Researcher: The target is thiol peroxidase: MNSVLFKGNKVNLKGNNIQVGDMAPNITLKAKDLSGVEIAPKGKTQIIISVPSLDTPVCATEAREFNKKAAASGVEVIVVSMDLPFAMGRFCSTEGIDNLTVASDFVSKEFGEKYGVLMADGPLEGILARAVFVVKDGVVAYKELVNEVTELPNMQALESFFGQSCGCGGCGCH

The starting minibinder is: NERAIAEEELKMFRKAARIQRAKGVFEELIDAMQALVDEIEAAVEEDEDPEYKEWMKLMLDNFKRQLRALKAQQNQ

The two are predicted to dock like this:
Amino acid sequence: MNSVLFKGNKVNLKGNNIQVGDMAPNITLKAKDLSGVEIAPKGKTQIIISVPSLDTPVCATEAREFNKKAAASGVEVIVVSMDLPFAMGRFCSTEGIDNLTVASDFVSKEFGEKYGVLMADGPLEGILARAVFVVKDGVVAYKELVNEVTELPNMQALESFFGQSCGCGGCGCH
Amino acid sequence: NERAIAEEELKMFRKAARIQRAKGVFEELIDAMQALVDEIEAAVEEDEDPEYKEWMKLMLDNFKRQLRALKAQQNQ
């Protein structure tokens, strides 16, 4: 059984512990407009992030950072949580978030179980842990399960998937 | 224009909610969200660590707002 920390307390996770190199589960979730969002289709690259609850301080900060990166790069970023579709839609509208796809796992819990990020005990049982997956052509290319649920993921580790920001230090102009 | 965008999204949510009420699925969503809220609320009341409770209260408040919005749509 895999686990994370919530404010230093162990929380067990439920579901499949998928790893880099595995076939990513192909599933369909509900978007903010109740349409279907396909997770891990063949022939696409997706960055898929899970958060405990979108309209909370840390999750909102994460969403704003990913929205900024998605806007700059055009990479498809999907945010998954147990929030209801209408609540995710209101959050995006209020925050001016236009470059992320938001998808709810509340009805089926299929993402939480198949991606192994569903919290199985503790005060947040039934909500998703914080994780980042990059899926290329249906295969997991990157995984971070954020060890402390209240902390942000490693954004620097994702730079190559967004196409690096070319600063003077990176292109040899020094 | 944030206000115009929020109003259009709310209109789409209301349409979807009316369809779900016709099929009775709306009541199942309310029951499931109520159960989640009740579970988090009980955990908040039992915990003695103030910082830990603060984080749980943030989650609780968010899901309570969603539950209230669902219940408000049920009465239309």

Modeller: All structures and binding effects here are predictions from computed interfaces, not measurements.

Researcher: The first variant is E2I+Y52D. Binder E2 has no stable target contact, while Y52, on helix 3, touches target F6, K7, N9 and P123. What happens?

Modeller: Predicted binding is essentially unchanged, so the start remains the current lead. D52 keeps only target K7, suggesting that the ring's wider contacts are dispensable.

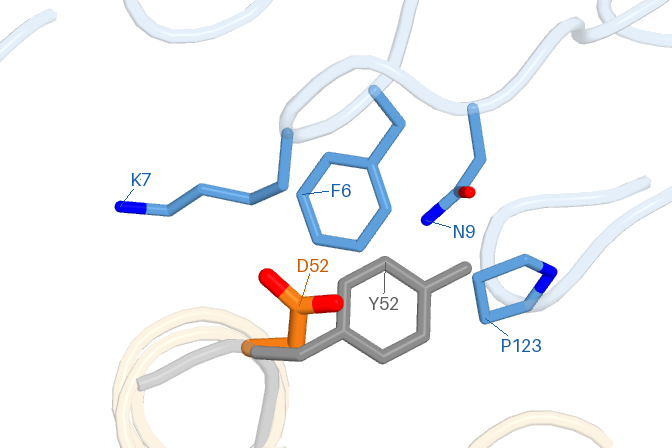
Y52D is shown with the old side chain gray, the new one orange, and target F6, K7, N9 and P123 blue. Here and below, any dashes link polar atoms that lie close in one sampled model; the description keeps to bonds found in a majority of the models.

Researcher: What about A6E+A43M? Binder A6 makes no lasting contact, and A43, on helix 2, rests against target P123.

Modeller: The pair is computed to be unfavorable and is dropped. No reliable bound arrangement emerges. Methionine may crowd the proline, but neither substitution is isolated.

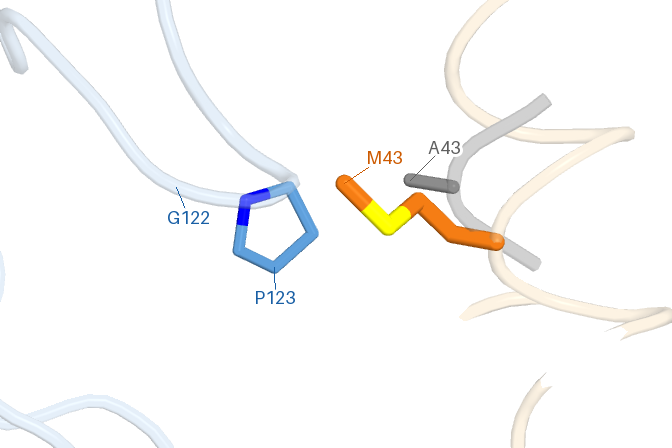
A43M is shown beside target G122 and P123.

Researcher: N62Y replaces a helix 3 asparagine that hydrogen-bonds to target S53 and D83. How does it fare?

Modeller: Predicted binding is reduced, so asparagine stays. The binder's placement becomes uncertain, perhaps because tyrosine is too large for this polar site.

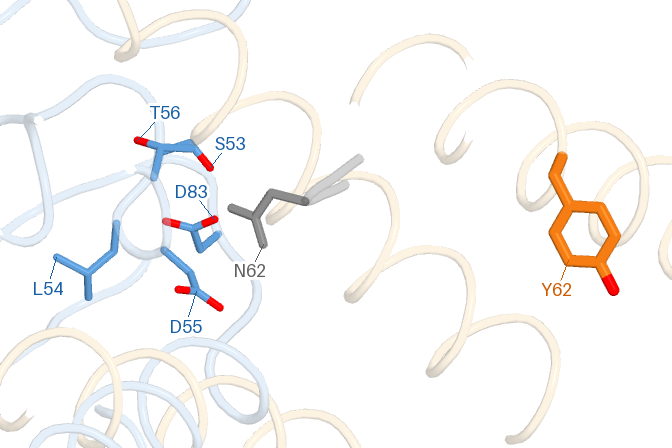
N62Y is overlaid on the earlier pose near target S53, D55, T56 and D83.

Researcher: And Q66L? This helix 3 glutamine touches target D83 and A87, hydrogen-bonding to D83 and the L84 backbone.

Modeller: It comes out behind in the prediction. Its contacts cannot be assigned reliably, but leucine's side chain cannot form hydrogen bonds, which probably explains the loss.

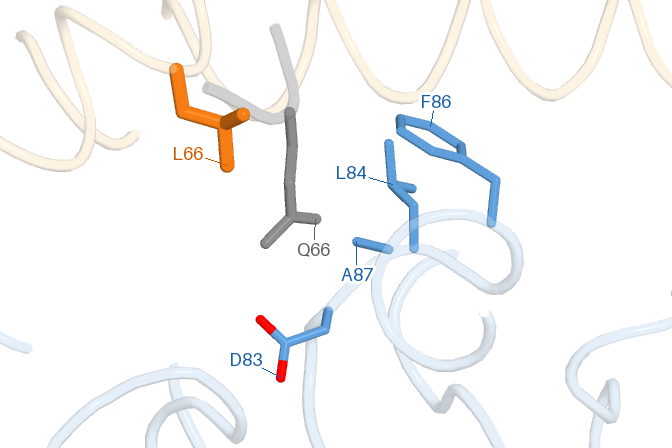
Q66L is overlaid on the earlier pose near target D83, L84, F86 and A87.

Researcher: In L29V+D47E, helix 2's L29 lies against target F106, while the binder's loop residue D47 has no regular partner. What results?

Modeller: A predicted gain, making this the current lead. V29 meets target L84, and E47 stays free. Binder Y52 gains a hydrogen bond to the target K7 backbone, and binder W55 trades target V58 for L124. The binder may sit better, though neither substitution can be credited alone.

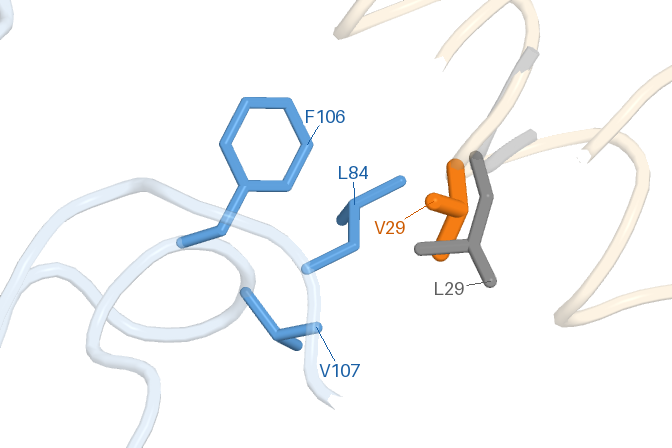
L29V is shown with target L84, F106 and V107.

Researcher: What does A32R do, where helix 2's alanine touches target F106?

Modeller: It is predicted to be advantageous and joins the current lead. Arginine keeps that contact and hydrogen-bonds to the backbone of target F106 and V107. Those bonds plausibly outweigh repulsion from nearby target K109.

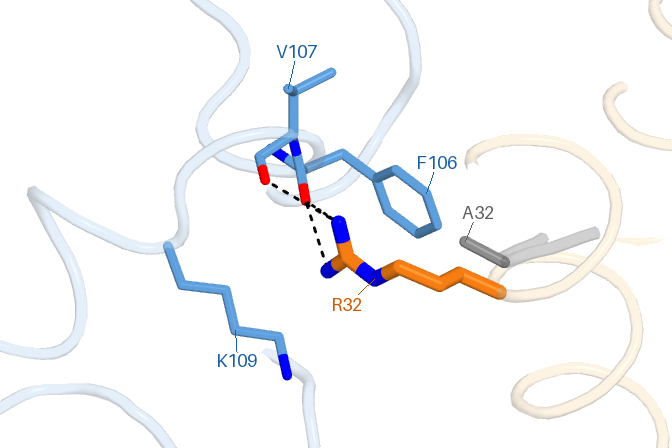
A32R is shown with target F106, V107 and K109.

Researcher: How about E47Y+Q66K? Binder E47 lacks a stable contact, and Q66 bonds to target D83 and the L84 backbone.

Modeller: This is a large predicted loss, with no dependable bound structure. Lysine might seem suited to aspartate, but it cannot both donate and accept hydrogen bonds as glutamine does. That may be the cause, although E47Y could contribute.

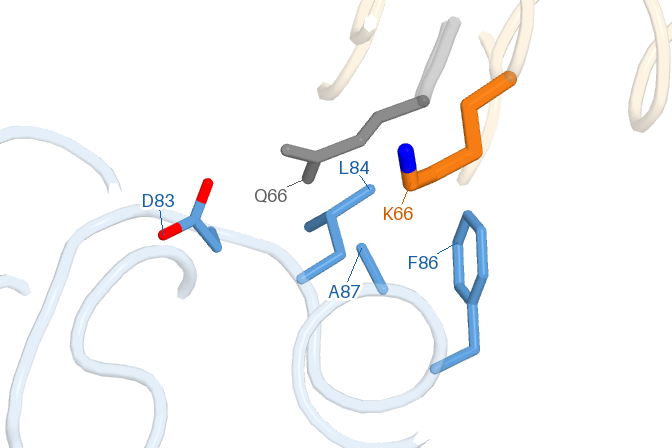
Q66K is overlaid on the earlier pose beside target D83, L84, F86 and A87.

Researcher: R32E+M59A replaces the backbone-bonding arginine and a helix 3 methionine nestled among target P52, S53, L124 and I127. What follows?

Modeller: Predicted binding is reduced. E32 forms a salt bridge with target K109 but loses the backbone bonds, while A59 only grazes target S53 and T56. The charge pair apparently cannot repay the combined loss of bonding and nonpolar packing.

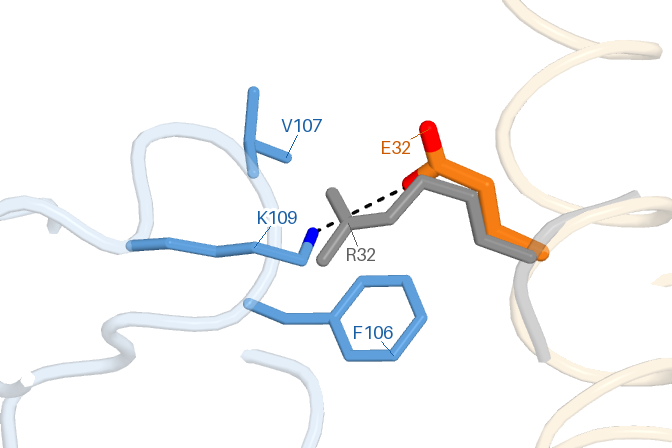
R32E is shown near target F106, V107 and K109.

Researcher: And R32V alone, replacing the arginine that bonds to target F106 and V107?

Modeller: It is computed to be strongly unfavorable, so arginine stays. No trustworthy placement emerges. Valine cannot make those bonds, and its beta-branched shape suits helices poorly, so both effects may matter.

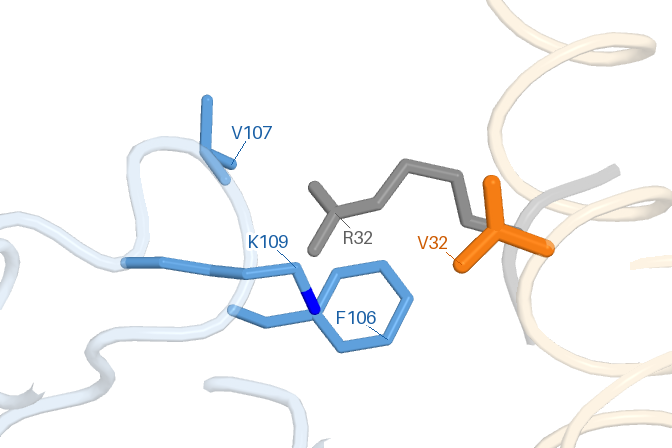
R32V is shown beside target F106, V107 and K109.

Researcher: Next is W55F+R65Q, on helix 3. W55 contacts target F6, P52, L124, V149 and T150, and binder R65 forms a salt bridge with target D55.

Modeller: The pair is predicted to be tolerated, without displacing the current lead. F55 retains target F6 and T150, while Q65 just brushes target R90. A smaller aromatic ring seems sufficient, and the salt bridge looks expendable.

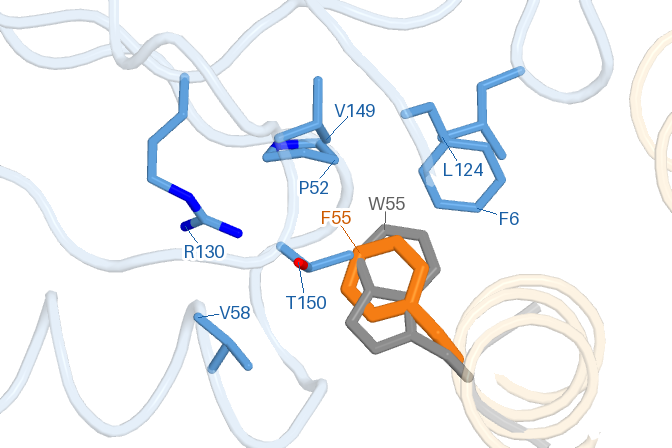
W55F is shown among target F6, P52, L124, V149 and T150.

Researcher: What about A16F, at a helix 1 alanine with no consistent target contact?

Modeller: Predicted binding is greatly improved, and this becomes the current lead. The ring reaches target L34, L84, P85, F86 and V107, probably burying a hydrophobic patch that alanine cannot cover. Along the same helix, I5 now touches target R90, and binder E9 meets target F86 and R90.

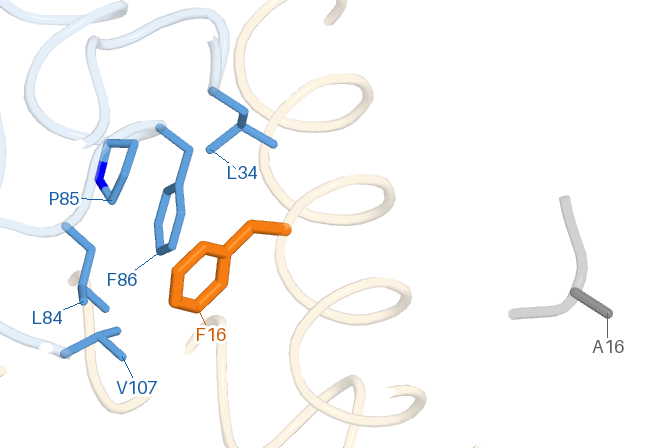
A16F is shown with the old binder overlaid on the new pose, among target L34, L84, P85, F86 and V107.

Researcher: Consider R32T+R65E. Binder R32 now touches target F106 and K109 and bonds to the F106 backbone, while binder R65 sits against the similarly charged target R90.

Modeller: The variant falls behind in the prediction. E65 gains a salt bridge with target R90, but T32 loses the backbone bond, and helix 1 loses some contact with target F86 and R90. Threonine's branching may hurt as valine's seems to, though its effect is not isolated.

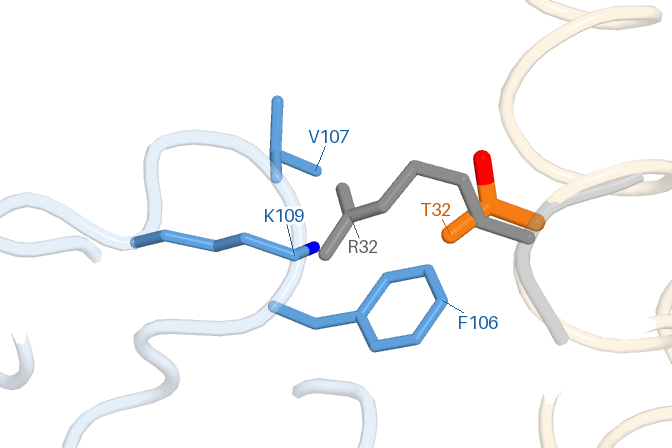
R32T is shown with target F106, V107 and K109.

Researcher: In F13Q+M56L, helix 1's F13 touches target F86, and helix 3's M56 touches target F6. How does that compare?

Modeller: It is computed to be favorable, and both substitutions enter the current lead. Each keeps its partner. Binder I19 gains target L34, and binder E39 gains target P123 and a hydrogen bond to the E125 backbone. A subtle repositioning may help, but the local contacts do not explain the gain.

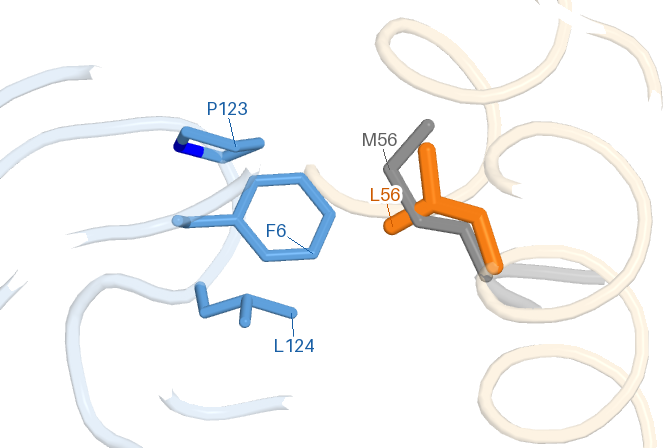
M56L is shown near target F6, P123 and L124.

Researcher: And M33I+Q66W? Helix 2's M33 lies against target L84 and F106, while binder Q66 still bonds to target D83 and L84.

Modeller: This is predicted to be damaging. I33 keeps the same partners, and W66 covers target D83, L84, F86 and A87 without glutamine's hydrogen bonds. Binder W55 and M59 also lose contacts. Together with Q66L, this suggests that packing cannot replace those bonds.

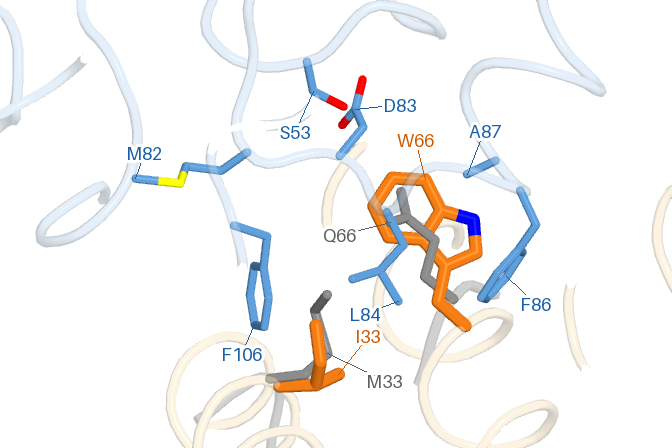
M33I+Q66W is shown with target D83, L84, F86, A87 and F106.

Researcher: R32N+E39R changes the arginine bonded to target F106 and a helix 2 glutamate touching target P123 and E125, bonded to the latter's backbone despite their like charges. What happens?

Modeller: Predicted binding is about the same, and the current lead stands. N32 touches target F106 without the bond, while R39 keeps the backbone bond to target E125. Relief of charge repulsion may offset the lost interactions.

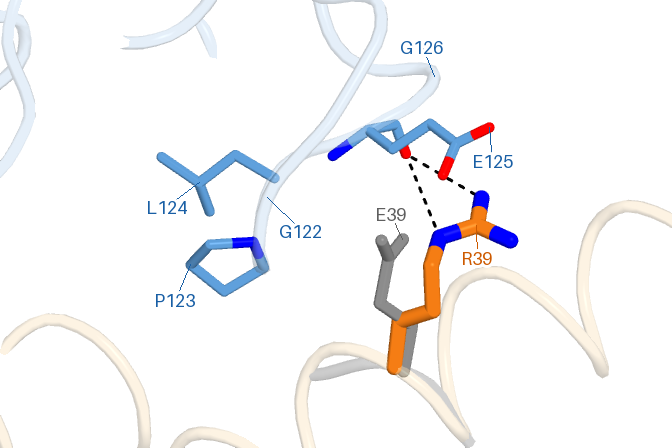
E39R is shown beside target P123, L124 and E125.

Researcher: What of M12W, where helix 1's methionine meets target D33, L34 and F86?

Modeller: It comes out level in the prediction and is not kept. Tryptophan meets the same residues, so its extra bulk apparently adds little.

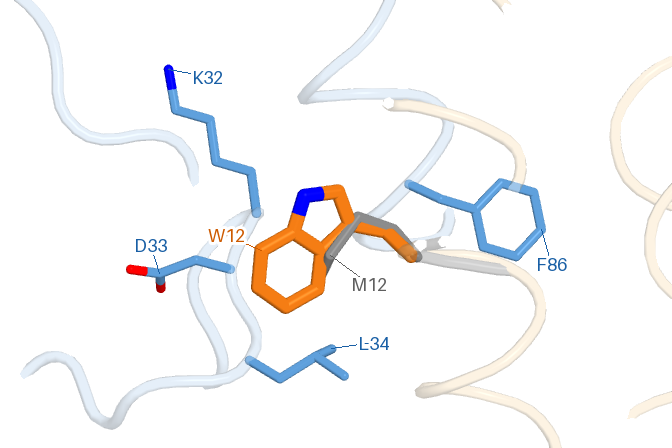
M12W is shown with target K32, D33, L34 and F86.

Researcher: How does L58Y+N62S fare? Helix 3's L58 rests on target P57, and binder N62 bonds to target S53 and D83.

Modeller: It is computed to be neutral, leaving the current lead in place. Y58 touches target T56 and P57, and S62 keeps the bond to target S53. A small polar residue seems to fit at 62, although Y58 may compensate for the missing bond.

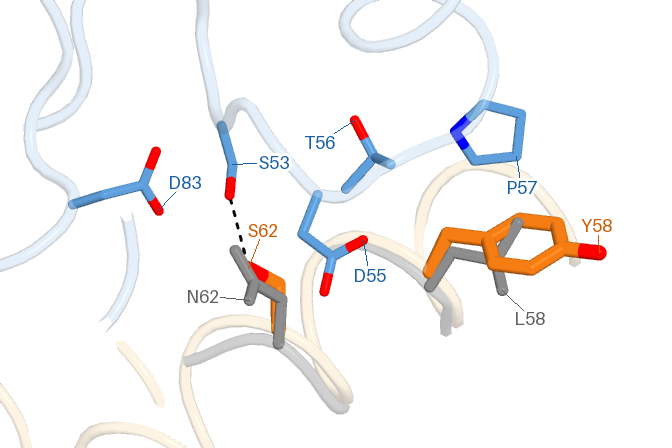
L58Y+N62S is shown near target S53, T56, P57 and D83.

Researcher: And F16I+L58V? Binder F16 covers target L34, L84, P85, F86 and V107, while binder L58 touches target P57.

Modeller: The result is a predicted loss. I16 no longer reaches target L84 or V107, whereas V58 keeps target P57 and adds T56. Poorer coverage of the hydrophobic patch is the likelier cause, though the substitutions are not separated.

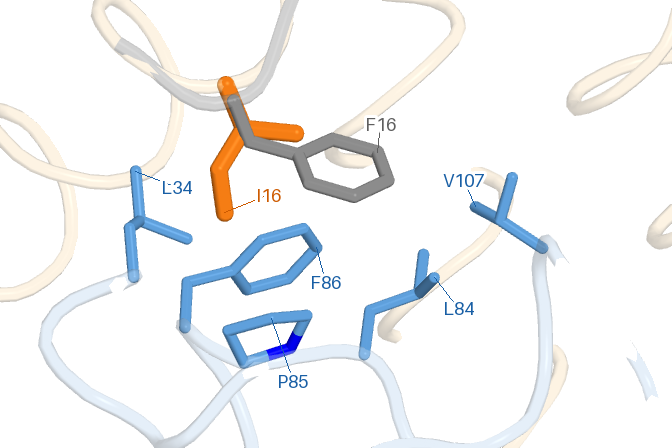
F16I is shown among target L34, L84, P85, F86 and V107.

Researcher: Which design is best overall?

Modeller: The one carrying F13Q+A16F+L29V+A32R+D47E+M56L comes out far ahead of the start in the prediction, with a confidently modelled interface: NERAIAEEELKMQRKFARIQRAKGVFEEVIDRMQALVDEIEAAVEEEEDPEYKEWLKLMLDNFKRQLRALKAQQNQ

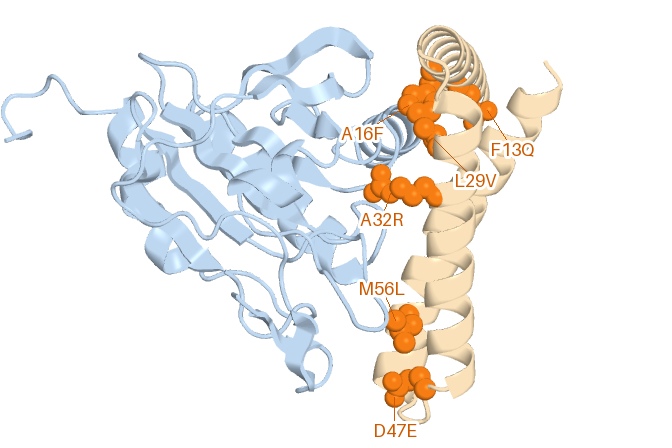
The final complex shows the target in pale blue and the binder in pale orange, with side chains that differ from the start as orange spheres.

Researcher: What does this target want from a binder?

Modeller: The predictions favor a large aromatic residue at binder position 16, over target L34, L84, P85, F86 and V107. They also favor well-placed hydrogen bonds: glutamine at 66 for target D83 and the L84 backbone, a compact polar residue at 62 for target S53, and arginine at 32 for the target F106 backbone, although asparagine is tolerated alongside E39R. An aromatic at 55 near target F6, and probably methionine at 59 near target P52 and I127, supply further packing.

The predictions argue against tyrosine at 62, valine and perhaps threonine at 32, replacing Q66, and shrinking F16. Binder positions 12, 52 and 65 look more forgiving, and an added salt bridge does not appear to make up for lost backbone bonds and packing.